# Fitting a minibinder to a putative gamma-glutamylcyclotransferase

The surface this binder covers is made largely of helices and loops, where tyrosines and nonpolar side chains lie among charged and polar groups. It belongs to a putative gamma-glutamylcyclotransferase from Bacteroidota, and the 82-residue minibinder meets it with its third helix. All structures and binding effects described here are model predictions, not experimental results.

Target sequence: MHYLFSYGTLQDPEIQEQLFGRKMKAEPDVLLGYELSSQKAYGQYPQITKSQNADAKIEGVALELSEEELERADNYEGPEYTRISVRLKSGKPAWAYVAK

Starting binder: SLLNILRTMRKILDILKARNATLEVMEIFSETLKEAFEGVMDGLEEEGASEDVLNEAIELYDNTRRDARLYYYSTRRALEQQ

Predicted starting complex, target first:
């Protein structure tokens, strides 16, 4: 089982139902030390970057996914995104999507 | 307008979903959508299109692509339960 930190559309229970076949138990959580990128050229793709401001944070949810569900999430996010390993404020090790 | 190509691809997706398109058809659609997007972006850049126009094209593509993926996995799940 994996945790995925979602700050985008995967938080939507309707999308979860369509993609995974179930609505997820979403646990509120925080990614510290990251901020949403201000760069928007070609980049309607939301992304997070490590912030120089140690107080920066992104609020979202932790989703517990099987390996198969994580594979579906990879396919949904598409080739423009890749997963990085992060540690959430709760202490959970998790994946987060960043733009390539 | 080059943006109309992407709007047409969105309309095609809506039709394919309404017609219960197979997984194979949806794979072809997704490949075609990506090629159309690449061509549209190349053309818009050649025309010197504004950043706002380029971003609109990207948004149209991304929204269409994601909805196609949601249909794909919903359909695959239904078939796996037969």
């Amino acid at each position: 089982m994996h945790y995925l930190f979602s700050y985008g559309t995967l938080q939507d229970p309707e999308i979860q139902e369509q993609l995974f076949g179930r609505k997820m138990k979403a646990e509120p959580d925080v990614l510290l030390g990251y901020e949403l990128s201000s760069q928007k050229a070609y980049g309607q793709y939301p992304q997070i970057t490590k912030s120089q401001n140690a107080d920066a944070k992104i609020e979202g949810v932790a989703l517990e996914l099987s390996e198969e569900e994580l594979e579906r999430a990879d396919n949904y996010e598409g080739p423009e995104y890749t997963r990085i390993s992060v540690r959430l404020k709760s202490g959970k090790p998790a994946w987060a999507y960043v733009a390539k | 307008s080059l943006l109309n190509i992407l709007r047409t691809m969105r309309k095609i997706l809506d039709i394919l979903k309404a017609r219960n398109a197979t997984l194979e058809v949806m794979e072809i659609f997704s490949e075609t959508l990506k090629e159309a997007f690449e061509g549209v972006m190349d053309g818009l850049e050649e025309e010197g299109a504004s950043e706002d126009v380029l971003n609109e094209a990207i948004e149209l593509y991304d929204n269409t692509r994601r909805d196609a993926r949601l249909y794909y996995y919903s359909t695959r799940r239904a078939l796996e339960q037969q």

Each mutant is made from, and compared with, the working design, meaning the best binder so far. Edits always refer to binder residues.

## 1. What does E59→R do?

Prediction: The mutant is level with the starting design by the score. On helix 3, E59 only grazes target Q44, whereas arginine rests against it. The closer contact brings no evident advantage, so glutamate stays.

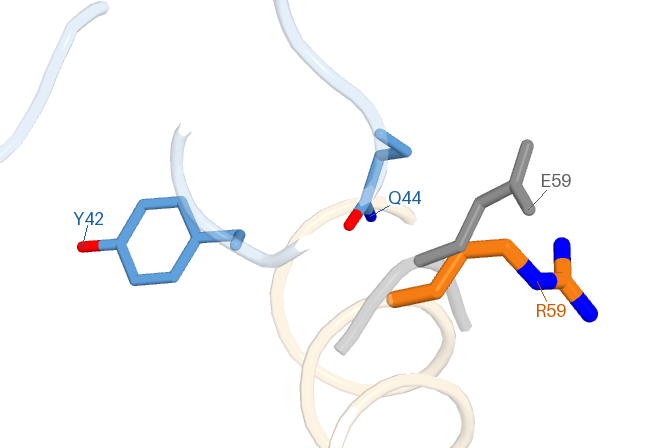
E59→R near target Y42 and Q44, with the old side chain gray, the new one orange and target residues blue. Here and below, any dashes link polar atoms that lie close in one sampled model; only those that persist from model to model count as bonds in the text.

## 2. How does R76→K fare?

Prediction: Computed binding is essentially unchanged. On helix 3, R76 forms a salt bridge with target E68 but also lies near the positive target R72, so attraction and repulsion may partly cancel. The lysine cannot be placed reliably and is not adopted.

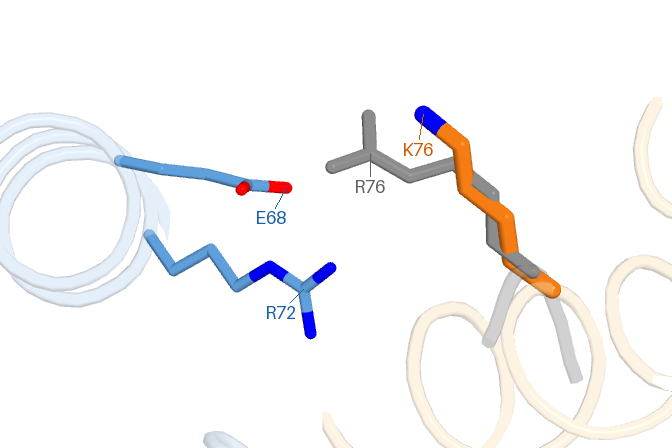
R76→K with target E68 and R72.

## 3. What follows from L70→A?

Prediction: This mutant underperforms in silico. L70 extends from helix 3 to nestle against target I15, Q18, L19 and Y76. Alanine's placement is uncertain, but its methyl group probably covers less of this patch, a loss that seems to matter in this design. Leucine stays.

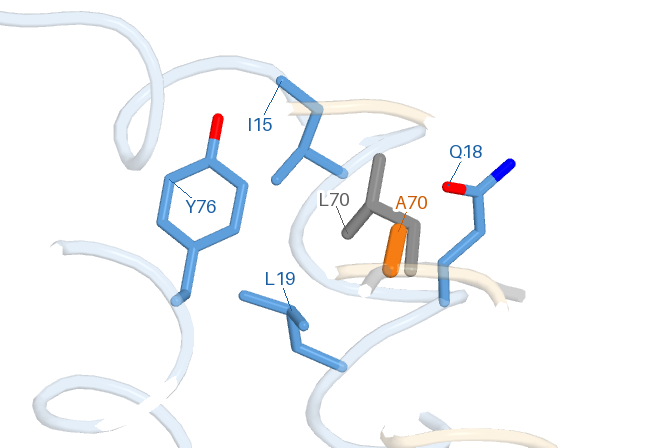
L70→A among target I15, Q18, L19 and Y76.

## 4. What happens with F37→L/E51→T?

Prediction: The pair is computed to be neutral. On helix 2, leucine loses the faint contact F37 has with target Y45. On helix 3, threonine skims target K40 and A41 just as E51 does. Both positions look peripheral, and neither edit is kept.

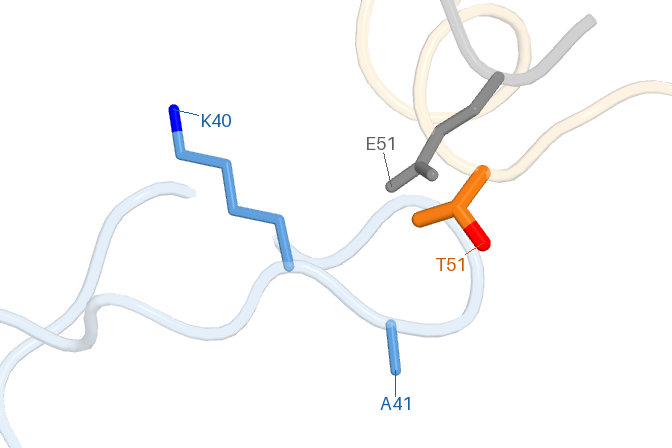
E51→T near target K40 and A41.

## 5. How does R77→I compare?

Prediction: The edit is predicted to improve binding. R77, late in helix 3, lies against target G21, while isoleucine engages target F20 as well. Binder S74 also settles against target Q18 and gains a hydrogen bond between their backbones. A nonpolar side chain plausibly seats this end of the helix more snugly. I77 joins the working design.

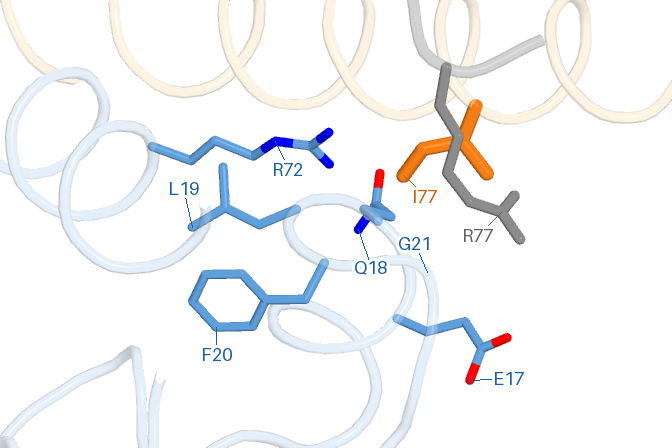
R77→I with target E17, Q18, L19, F20, G21 and R72.

## 6. What does E59→R do alongside I77?

Prediction: The mutant ties with the working design in silico. Glutamate now already leans on target Q44, and arginine does the same, suggesting that this contact is indifferent to charge. E59 remains.

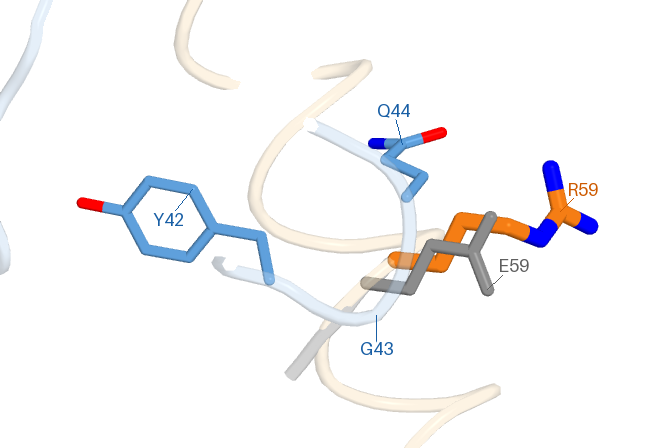
E59→R beside target Y42, G43 and Q44.

## 7. What is the effect of R69→V?

Prediction: This mutant is far superior by the score. R69, on helix 3, only brushes target N75 in the working design. Valine instead sits against target Y76, although binder Y73 stops packing against target N75. A compact nonpolar group probably suits the tyrosine ring better than a long, charged one. V69 is carried forward.

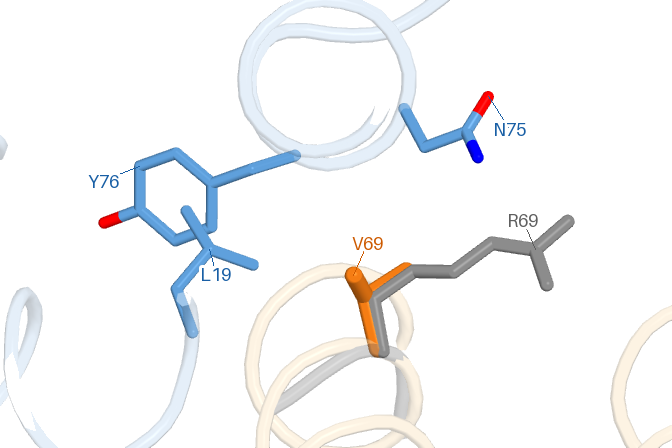
R69→V with target L19, N75 and Y76.

## 8. How does V69→S fare?

Prediction: Serine is computed to be unfavorable. It trades valine's contact with target Y76 for a hydrogen bond to target N75, while binder Y73 goes from hydrogen bonding with N75 to packing against it. Binder R65 gains contact with target P79, and binder E59 loses its packing against target Q44. The new polar bond apparently cannot replace the nonpolar fit, so valine stays.

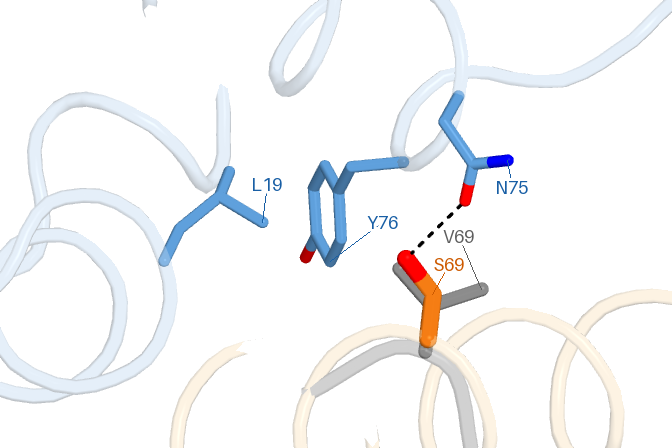
V69→S with target L19, N75 and Y76.

## 9. What follows from N63→D?

Prediction: Modelled binding holds steady. At this helix 3 position, asparagine and aspartate both form a hydrogen bond to target Y45. Their similar shapes may explain the tie, and N63 is retained.

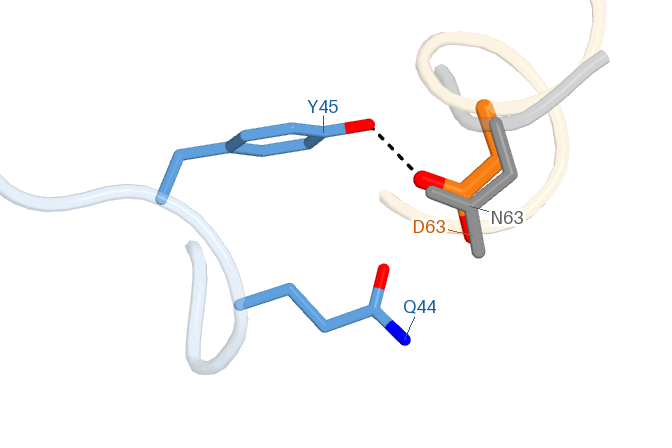
N63→D near target Q44 and Y45.

## 10. What does L70→A do alongside V69 and I77?

Prediction: This time the mutant is comparable by the score. Of leucine's contacts with target I15, Q18, L19 and Y76, alanine keeps only Q18, so the contacts do not explain the tie. Perhaps binder V69 and I77 make the interface less dependent on this position. The working design keeps L70.

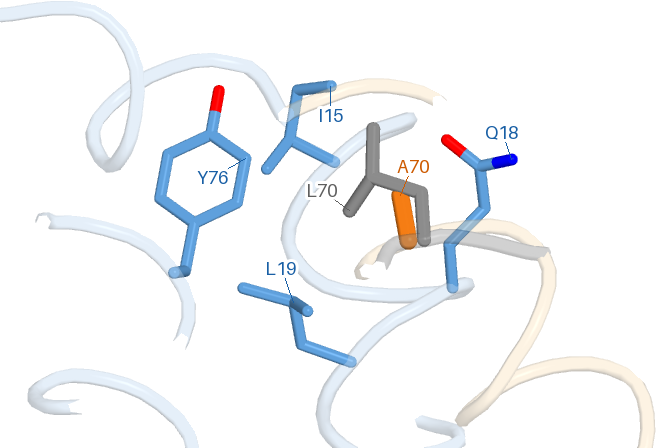
L70→A facing target I15, Q18, L19 and Y76.

## 11. How does R65→K compare?

Prediction: Lysine is predicted to impair binding. From helix 3, R65 forms hydrogen bonds to the backbone of target N75, Y76 and E77. Lysine keeps only the bond to E77 and rests against target G78. Since the charge is unchanged, the likely difference is arginine's broad guanidinium group, which can reach several carbonyls at once. R65 stays.

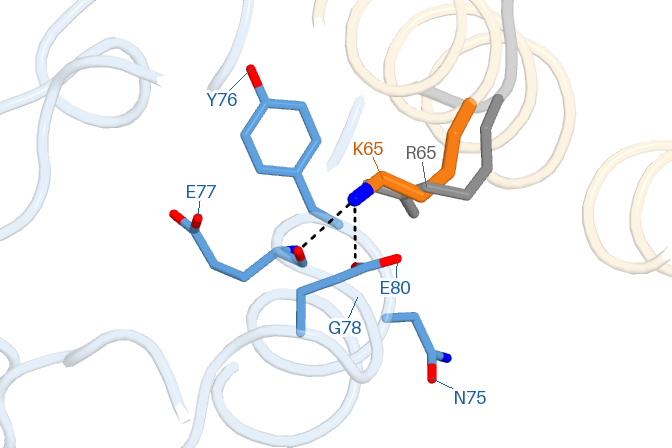
R65→K with target N75, Y76, E77, G78 and E80.

## 12. What happens with I58→K/E59→K?

Prediction: The pair outperforms the working design in silico. On helix 3, K58 lies against target Y42, as isoleucine does. K59 gives up the hydrogen bond that E59 makes here to target Q44, but keeps the packing and extends it to target G43. The added contact or the more positive charge may help, though neither edit can be credited alone. Both are carried forward.

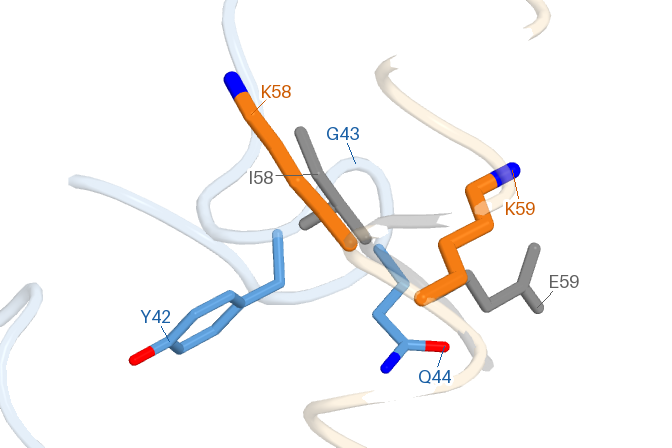
I58→K/E59→K beside target Y42, G43 and Q44.

## 13. What is the effect of V69→M?

Prediction: Methionine is inferior by the score. It lies against target N75 instead of Y76, and binder R66 swaps a hydrogen bond to target T9 for one to the target Y76 backbone. Being nonpolar seems insufficient here, with valine's short, branched shape probably mattering too. V69 remains.

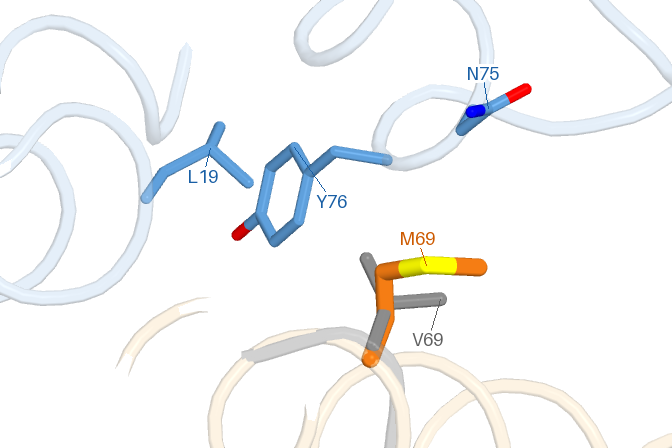
V69→M with target L19, N75 and Y76.

## 14. How does L70→E fare?

Prediction: The edit is computed to be strongly unfavorable. Glutamate still touches target Q18 and Y76 but loses the nonpolar I15 and L19. Binder R66 loses its hydrogen bond to target T9, while binder Y73 gains packing against target N75. Alanine is less costly in both its tests, which suggests a penalty for pressing a charge into an oily patch. Leucine stays.

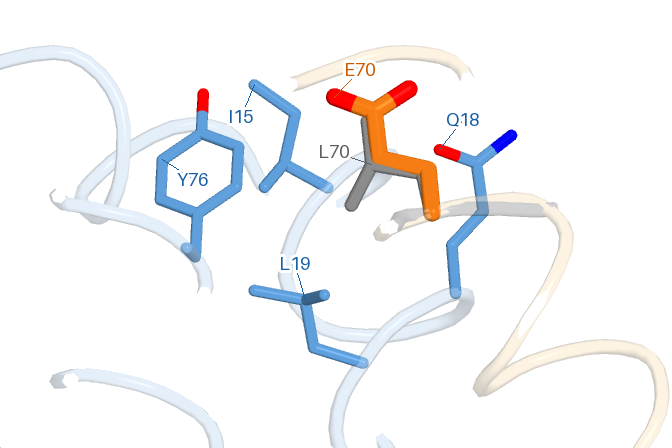
L70→E among target I15, Q18, L19 and Y76.

## 15. What does D62→N do?

Prediction: Little changes in silico. On helix 3, asparagine preserves aspartate's packing against target Y42 and Y45 but drops the hydrogen bond to Y45. Binder R66 gains a bond to the target Y76 backbone, and binder K59 loses touch with target G43. These shifts may offset one another, and D62 is kept.

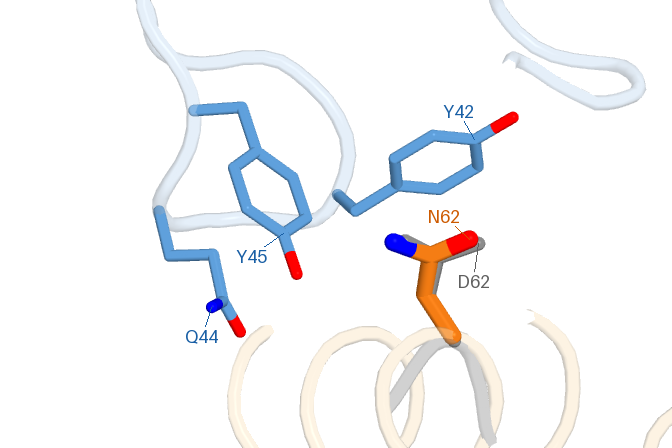
D62→N near target Y42, Q44 and Y45.

## 16. What follows from D62→K/R76→H?

Prediction: Together, the edits are predicted to impair binding. K62 stays against target Y42 and Y45 and loses the hydrogen bond to Y45, but adds a salt bridge to target E80 and a bond to the target E77 backbone. Binder R66 loses its own bond to that backbone, and binder K59 leaves target G43. H76 gives up the salt bridge to target E68 and only grazes target R72. K62 might compete with R66, but the effects of the two edits cannot be separated. Neither is kept.

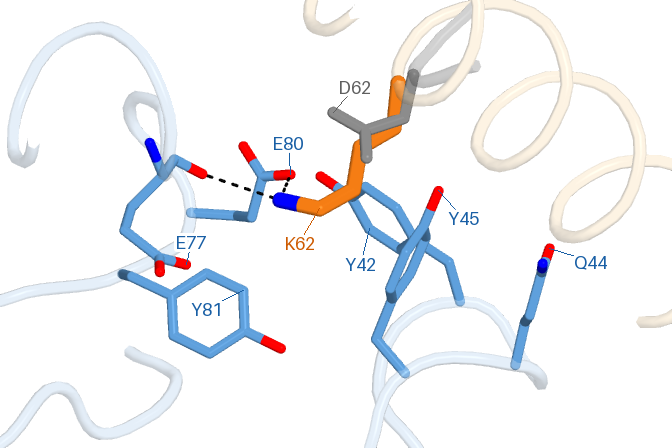
D62→K with target Y42, Q44, Y45, E77, E80 and Y81.

## 17. How does E47→N compare?

Prediction: The edit is computed to be neutral. Neither side chain at this helix 2 position makes lasting contact with the target. Binder K59 loses contact with target G43 at no apparent cost, and E47 stays.

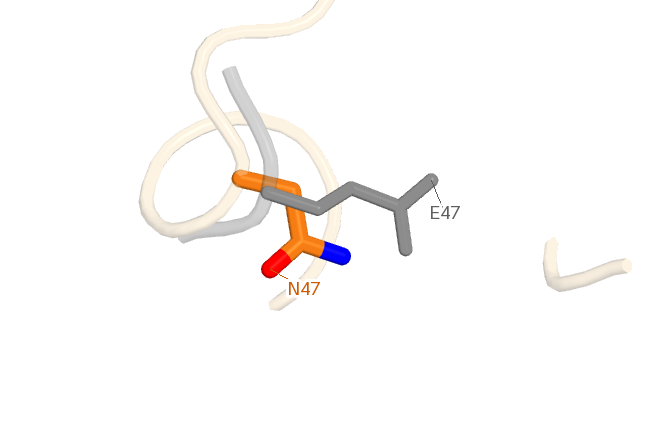
E47→N, with no target residue close enough to be drawn.

## 18. What does R76→K do in the current working design?

Prediction: Lysine again matches arginine by the score. It has no persistent target contact, so both the salt bridge to target E68 and the repulsion from target R72 disappear, perhaps an even trade. R76 remains.

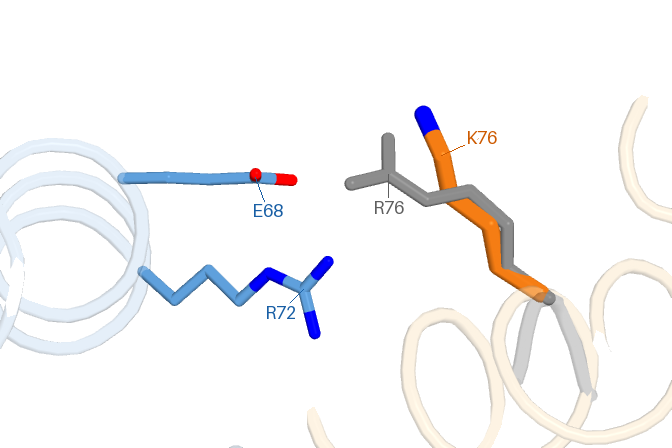
R76→K beside target E68 and R72.

## What this target wants from a binder

The best design in the series is mutant 12, which carries I58→K/E59→K/R69→V/R77→I. It is far superior to the start by the score, and its interface is predicted with confidence.

Final binder: SLLNILRTMRKILDILKARNATLEVMEIFSETLKEAFEGVMDGLEEEGASEDVLNEAKKLYDNTRRDAVLYYYSTRIALEQQ

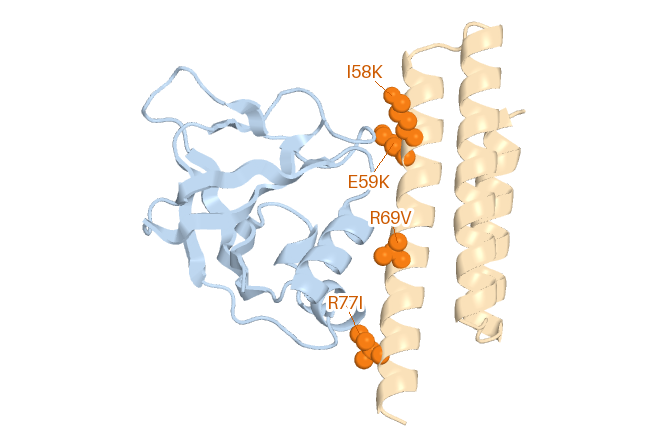
The final complex, with the target pale blue, the binder pale orange and side chains that differ from the start as orange spheres.

The predictions favor an interface carried by helix 3, with well-fitted nonpolar side chains toward its far end. These are a compact valine at 69 against target Y76, leucine at 70 over target I15 and L19, and isoleucine at 77 against target F20 and G21. They also favor arginine at 65, bonded to the target backbone from N75 to E77, and lysines at 58 and 59, taken as a pair, along the target loop from Y42 to Q44.

Binder R66 forms a salt bridge with target E77, binder Y73 bonds to target N75, and binder S74 meets target Q18, but no mutant tests these positions. Conservative swaps at binder positions 62, 63 and 76 make little computed difference.

Above all, the predictions argue against glutamate at 70, where even alanine is tolerated in only one of two backgrounds. They also disfavor arginine, serine or methionine at 69, lysine at 65, and the combination D62→K/R76→H.